Side-chain replacements in a minibinder against a Ycf48/Hcf136-like protein

The target is the photosynthesis system II assembly factor Ycf48/Hcf136-like domain-containing protein from an Ignavibacteriales bacterium.

Target sequence: MIGWSVGFNGFIIKTTDGGASWFSQSNTALTTKTLYGVYALDQNTVFVVGNTGTVLKSTDGGATFAQVNLGGITSADYRAVRFTDANTGYVVGAKHRIIRTTDGGTTWTQLYEVSSTSRILWDIDFNSAGVGVAVGTDTVAFRSTDGGATWNSFFLPGKWSRS

Starting binder sequence: MDKNLRYEFSSFFFPKTKAQALDMQRKAFGKLAKDKNLRERIEMSESDDGDGLKRFLIKAYFYDPQ

Backbone model:
Amino acid sequence: MIGWSVGFNGFIIKTTDGGASWFSQSNTALTTKTLYGVYALDQNTVFVVGNTGTVLKSTDGGATFAQVNLGGITSADYRAVRFTDANTGYVVGAKHRIIRTTDGGTTWTQLYEVSSTSRILWDIDFNSAGVGVAVGTDTVAFRSTDGGATWNSFFLPGKWSRS
Amino acid sequence: MDKNLRYEFSSFFFPKTKAQALDMQRKAFGKLAKDKNLRERIEMSESDDGDGLKRFLIKAYFYDPQ
């Protein structure tokens, strides 16, 4: 059973034996930023995201990682990464930013942001009908009904969202 | 975030069951979870991207006690 865990100071560990043992895949020459999100398409293809524009991709099961070139997308702190198939994925974070790939993480397009750096999306998920929800620091959430191509805000019922 | 937050870790697992994913998480962070000077909170979600693989995502938060 394979898994990864990530955290502060560029921390990355992997198990291949169901958690009985863990070994480091951290590379401090690559990054020491706090890492918040990890997602794998398969045993070889792994994404890690974190502070200061960090979006890492591995194609060798985390033995090596490389920073994805985001092109003209400005640096932001990222909190979660999620794929809906091998080609289509999303990264969310500060500024309520949502970025999307449709080519398996090679290139990314910014779909949404606000000017405030204190407005953070923590997580994004899709149901089996392809409806996506992204949530964060406000009572405002984002919903997509077209598989993540477009997103619209709505208010969550009840108390303010957890910060 | 919470002012008392000491550690935040995110994990991704390919187990067959939720119980296996929780067991793998415990094995990775069991010392922190047993530390009486810390409070642990976990959040779990499952993902199925149509390829038949079950995917479990766990976020673990460790706080100073009040």

All structures and binding outcomes here are computed predictions, not measurements.

In round 1, the binder with L57E is predicted to underperform the starting design, which remains the current lead. Binder L57, on the third strand, rests against target Y39 and R82. Glutamate forms a salt bridge with R82 but leaves Y39 and sits near the target's like-charged D123, which may outweigh the gain.

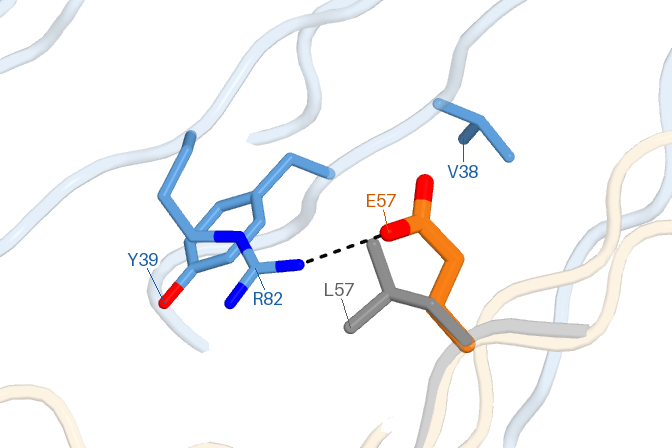
L57E beside target V38, Y39 and R82, with the old side chain gray, the new one orange and target residues blue. Each close-up shows one of several predicted models, with close polar atoms joined by dashes; the description keeps to bonds found in a majority of the models.

Round 2 brings F12Y, F13V and K27E, and this binder falls far below the current lead in predicted binding. Beforehand, binder F12 lies against target W4 and V38 to A40, binder F13 against target G3 and W22, and binder K27 against target G19. The variant cannot be placed reliably on the target, so its contacts are unknown and no single replacement can be blamed.

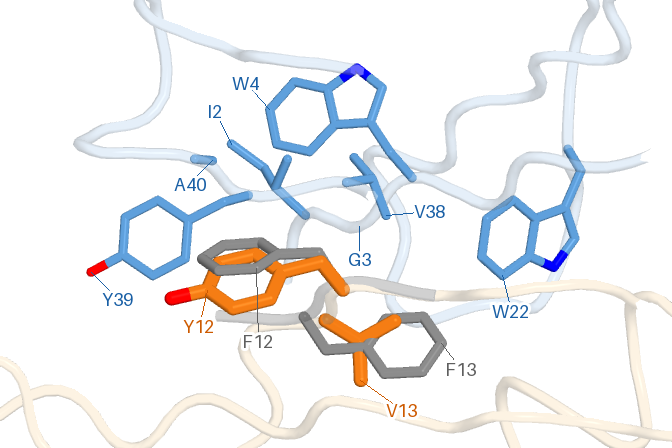
F12Y and F13V with target G3, W4, W22 and V38 to A40.

With R55H in round 3, the binder is expected to bind much like the current lead. Histidine keeps arginine's contact with target Y39 but loses the hydrogen bonds to the target backbone at A40 and L41, suggesting that these contribute little. R55 stays.

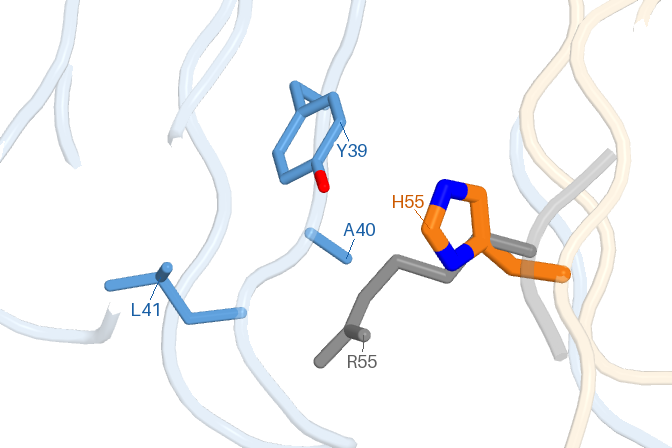
R55H beside target Y39, A40 and L41.

In round 4, the binder with S10A is predicted to outbind the current lead, and takes its place. Position 10 lies in the binder's first strand and pairs, backbone to backbone, with target V6. Alanine keeps that pairing but gives up serine's hydrogen bond to the backbone of target Y36. A plausible reason for the gain is that burying a hydroxyl costs more here than its bond repays.

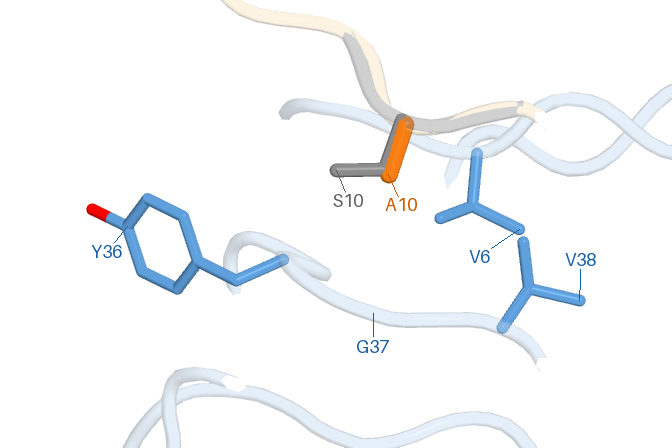
S10A among target V6, Y36, G37 and V38.

Round 5 puts L57E on the new lead, and predicted binding drops sharply. Glutamate again trades contact with target Y39 for a salt bridge to R82, near the negative D123. Binder S47 also loses its hold on target Y39, and binder E8 its salt bridge to target R79. L57 stays.

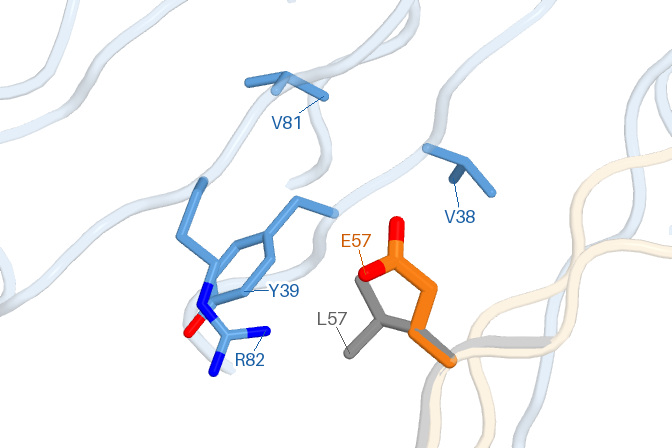
L57E with target V38, Y39, V81 and R82.

With M24Y in round 6, the binder is expected to bind far more loosely than the current lead. Position 24, in the binder's helix, touches target M1 and G18 with either side chain, although binder Q20 now loses target M1. These contacts hardly explain so large a drop; perhaps a rigid ring fits less well than flexible methionine.

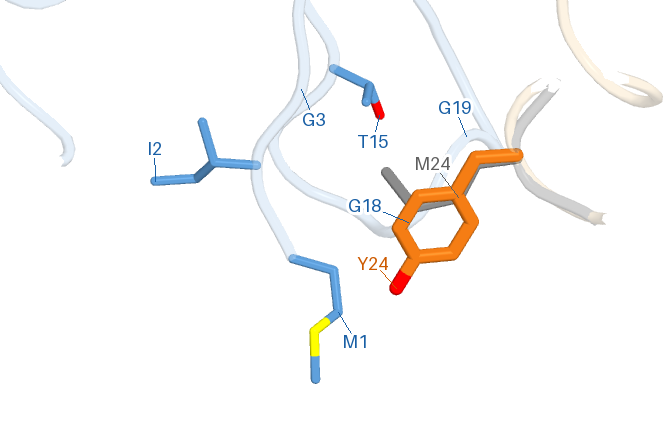
M24Y near target M1, G18 and G19.

In round 7, the binder with E8K, F12V and G50A is predicted to match the current lead. Lysine at 8 still touches target Y36 but cannot form the salt bridge to R79. Valine at 12 keeps the backbone pairing with target W4 and contacts W4, V38 and A40, though not Y39. Loop position 50 stays clear of the target. In this combination, neither that salt bridge nor the ring at 12 seems essential. None is kept.

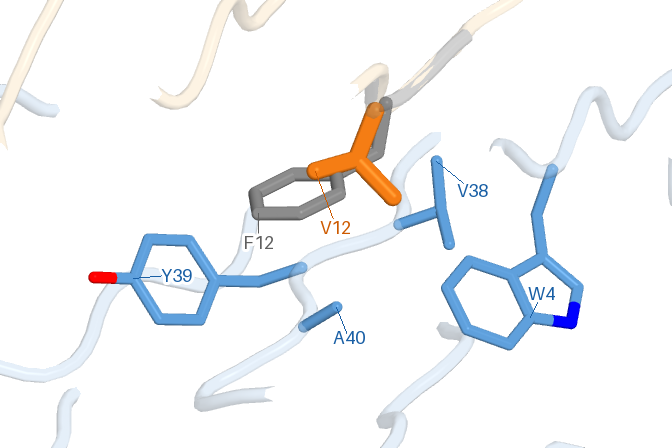
F12V beside target W4, V38, Y39 and A40.

Round 8 brings F14I, P15A and D64L, which together outperform the current lead in predicted binding and are all carried forward. Isoleucine at 14 keeps the backbone pairing with target I2 but drops phenylalanine's contacts with target W4, A40 and D42. Alanine at 15 grazes target M1, while position 64 stays off the interface. The contacts do not explain the gain. Removing proline may relax the strand's end, but no replacement can be credited alone.

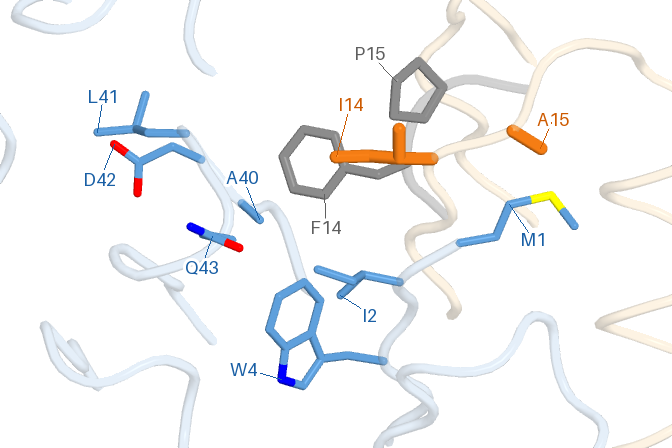
F14I and P15A near target M1, I2, W4, A40 and D42.

With R6K and L32F in round 9, the binder is expected to bind about as tightly as the current lead. Neither position makes lasting contact with the target before or after, which fits the neutral result. The lead is unchanged.

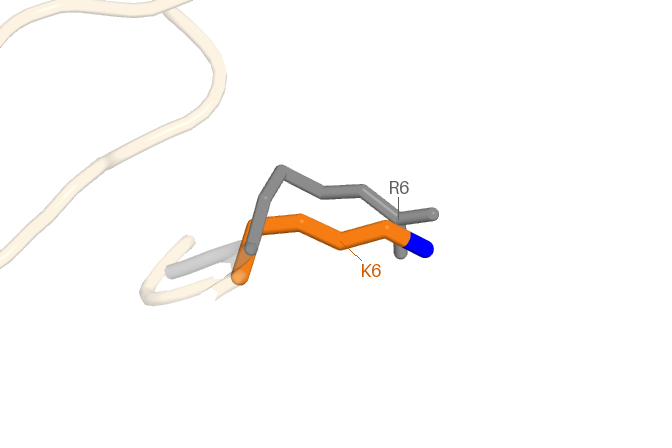
R6K, with no target residue close enough to be drawn.

In round 10, the binder with E8L and M24R is predicted to underperform the current lead by a wide margin. Binder E8 previously touches target Y36, and binder M24 touches target M1 and G18; afterwards, no dependable binding position emerges. A charge at 24 may suit that largely nonpolar spot poorly, but E8L could also be responsible.

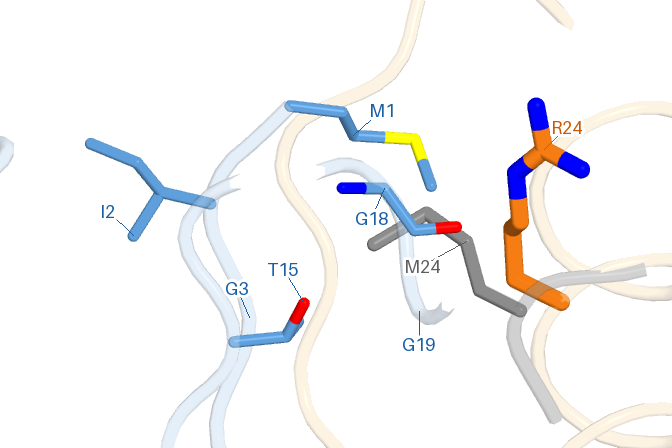
M24R near target M1, G18 and G19.

Round 11 brings F12M, A15M and Q20Y, and this binder trails the current lead badly in predicted binding. Methionine at 12 keeps the backbone pairing with target W4 and contacts with V38 to A40, but its side chain leaves W4. Binder M15 and Y20 both press against target M1. Crowding there is conceivable, though the contacts give no clear cause.

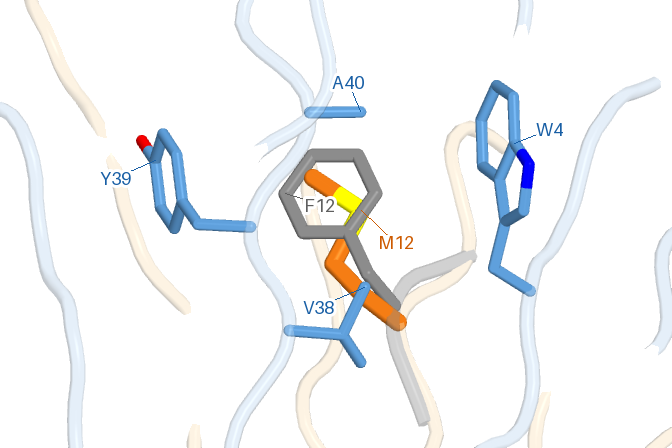
F12M beside target W4, V38, Y39 and A40.

With M24G in round 12, the binder is expected to bind more loosely than the current lead. Methionine's contacts with target M1 and G18 give way to faint ones with those residues, G19 and W22. Glycine probably leaves a gap and destabilizes the helix. Since tyrosine also fares poorly, this position seems to need the right shape as well as bulk.

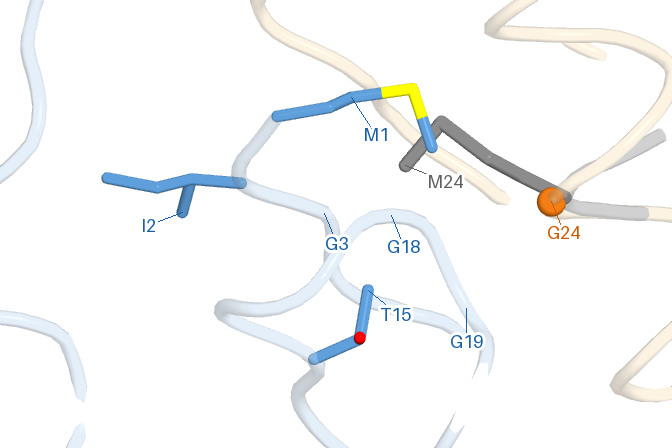
M24G near target M1, G18 and G19.

In round 13, the binder with F13Y and R41Y is predicted to match the current lead. Tyrosine at 13 covers target G3 and W22 as phenylalanine does, so the added hydroxyl appears tolerated. Binder position 41 has no lasting target contact either way. Neither is kept.

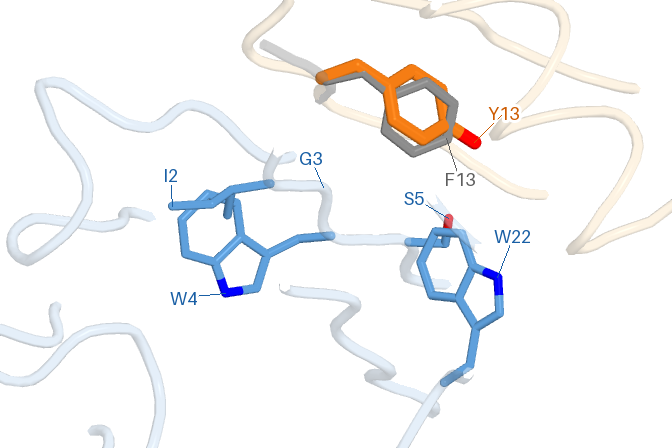
F13Y near target G3, W4 and W22.

Round 14 brings F13I and L57F, and predicted binding stays level with the current lead. Isoleucine at 13 loses target W22 and only brushes I2 and G3, while phenylalanine at 57 retains leucine's contacts with target Y39 and R82. Both may be tolerated, or their effects may cancel. The lead stands.

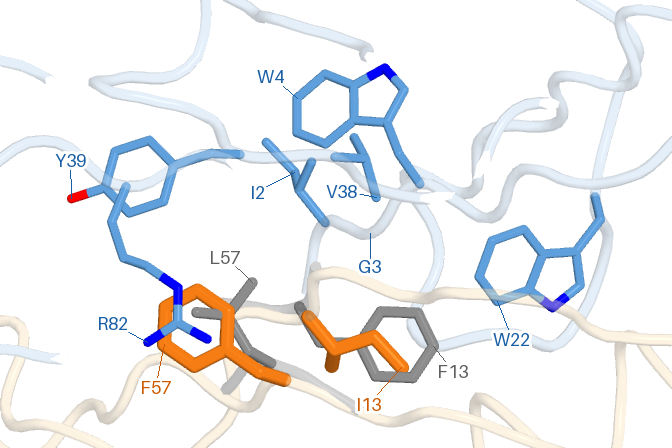
F13I and L57F with target I2, G3, W22, Y39 and R82.

With A10S, F12Y and R41N in round 15, the binder is expected to bind more loosely than the current lead. Serine at 10 regains its hydrogen bond to target Y36. Tyrosine at 12 bonds to the backbone of target A40 but loses side-chain contact with W4, and asparagine at 41 bonds to target S163. Added hydrogen bonds need not help. Round 4 makes serine a suspect, though the others may contribute.

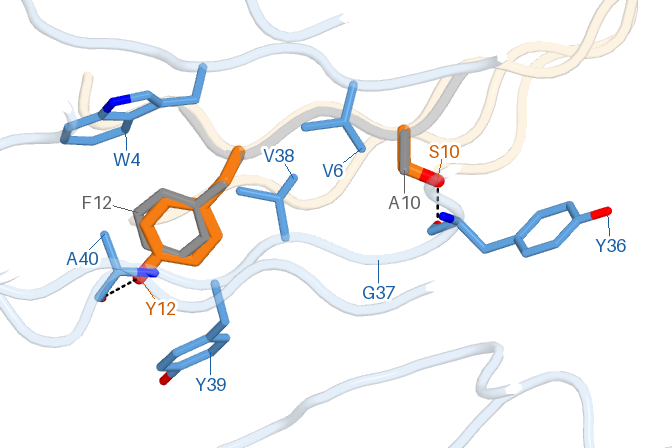
F12Y and A10S with target W4, V6 and Y36 to A40.

In round 16, the binder with N37G and L57E is predicted to outbind the current lead, and both are carried forward. Binder position 37, in a loop, contacts the target in neither form. This time E57 forms its salt bridge to target R82 while staying against Y39, with no close approach to D123. Glutamate's value thus seems to depend on how it is seated. Glycine may ease the loop, or the round 8 replacements may matter; these effects are not separated.

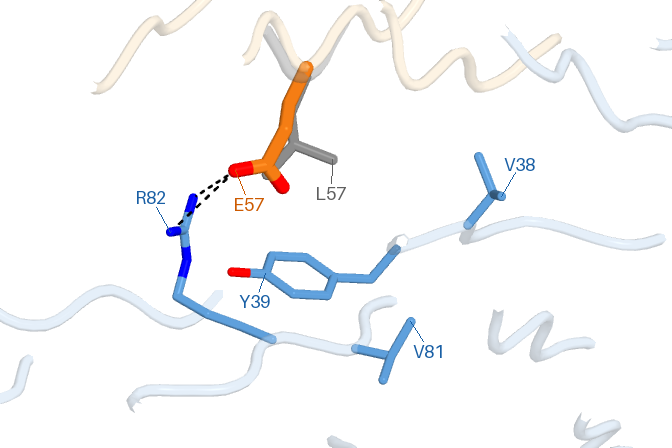
L57E among target V38, Y39, V81 and R82.

Round 17 brings the reversions A10S, I14F and G37N, and this binder underperforms the current lead in predicted binding. Serine again bonds to target Y36, phenylalanine recovers target W4, A40 and D42, and position 37 stays off the interface. The loss despite added contacts agrees with rounds 4, 8 and 16, without singling out a cause.

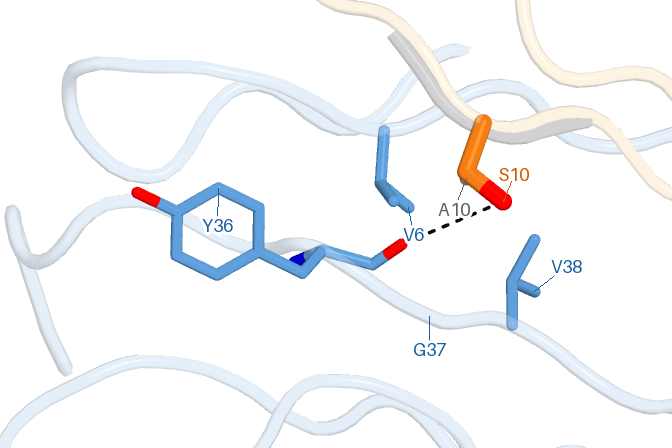
A10S among target V6, Y36, G37 and V38.

The best design is the round 16 binder, carrying S10A, F14I, P15A, N37G, L57E and D64L. It is predicted to bind far better than the start, with a confidently modelled interface.

Final binder sequence: MDKNLRYEFASFFIAKTKAQALDMQRKAFGKLAKDKGLRERIEMSESDDGDGLKRFEIKAYFYLPQ

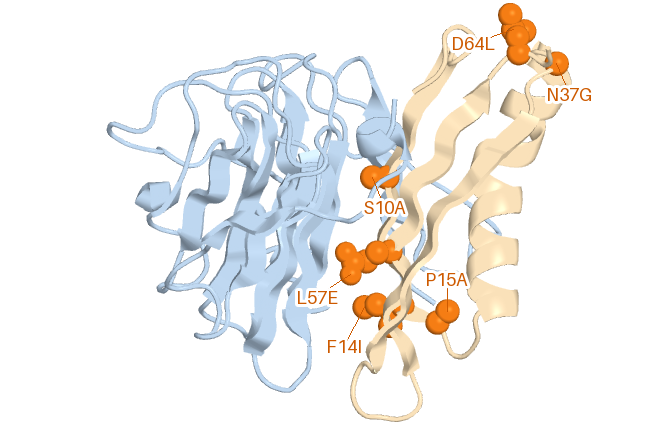
The final complex, with the target pale blue, the binder pale orange and side chains that differ from the start as orange spheres.

The predictions favor a binder that lays a strand alongside the target's first strand, pairing binder positions 10, 12 and 14 with target V6, W4 and I2. Position 10 prefers alanine to serine. Position 12 suits a nonpolar side chain facing target V38 to A40, with phenylalanine retained and valine apparently tolerated. Aromatic residues at binder 7, 9 and 13 cover target F8, F11 and W22, though 13 allows some variation. Isoleucine at 14 and alanine at 15 are favored as part of a group.

In the helix, the predictions favor methionine at 24 against target M1 and G18. On the third strand, position 57 should stay against target Y39, either with a nonpolar side chain or with a glutamate that also pairs with R82. They argue against tyrosine or glycine at 24, against a glutamate at 57 that leaves Y39 and nears D123, and, less certainly, against arginine at 24, tyrosine at 12 and added bulk around target M1.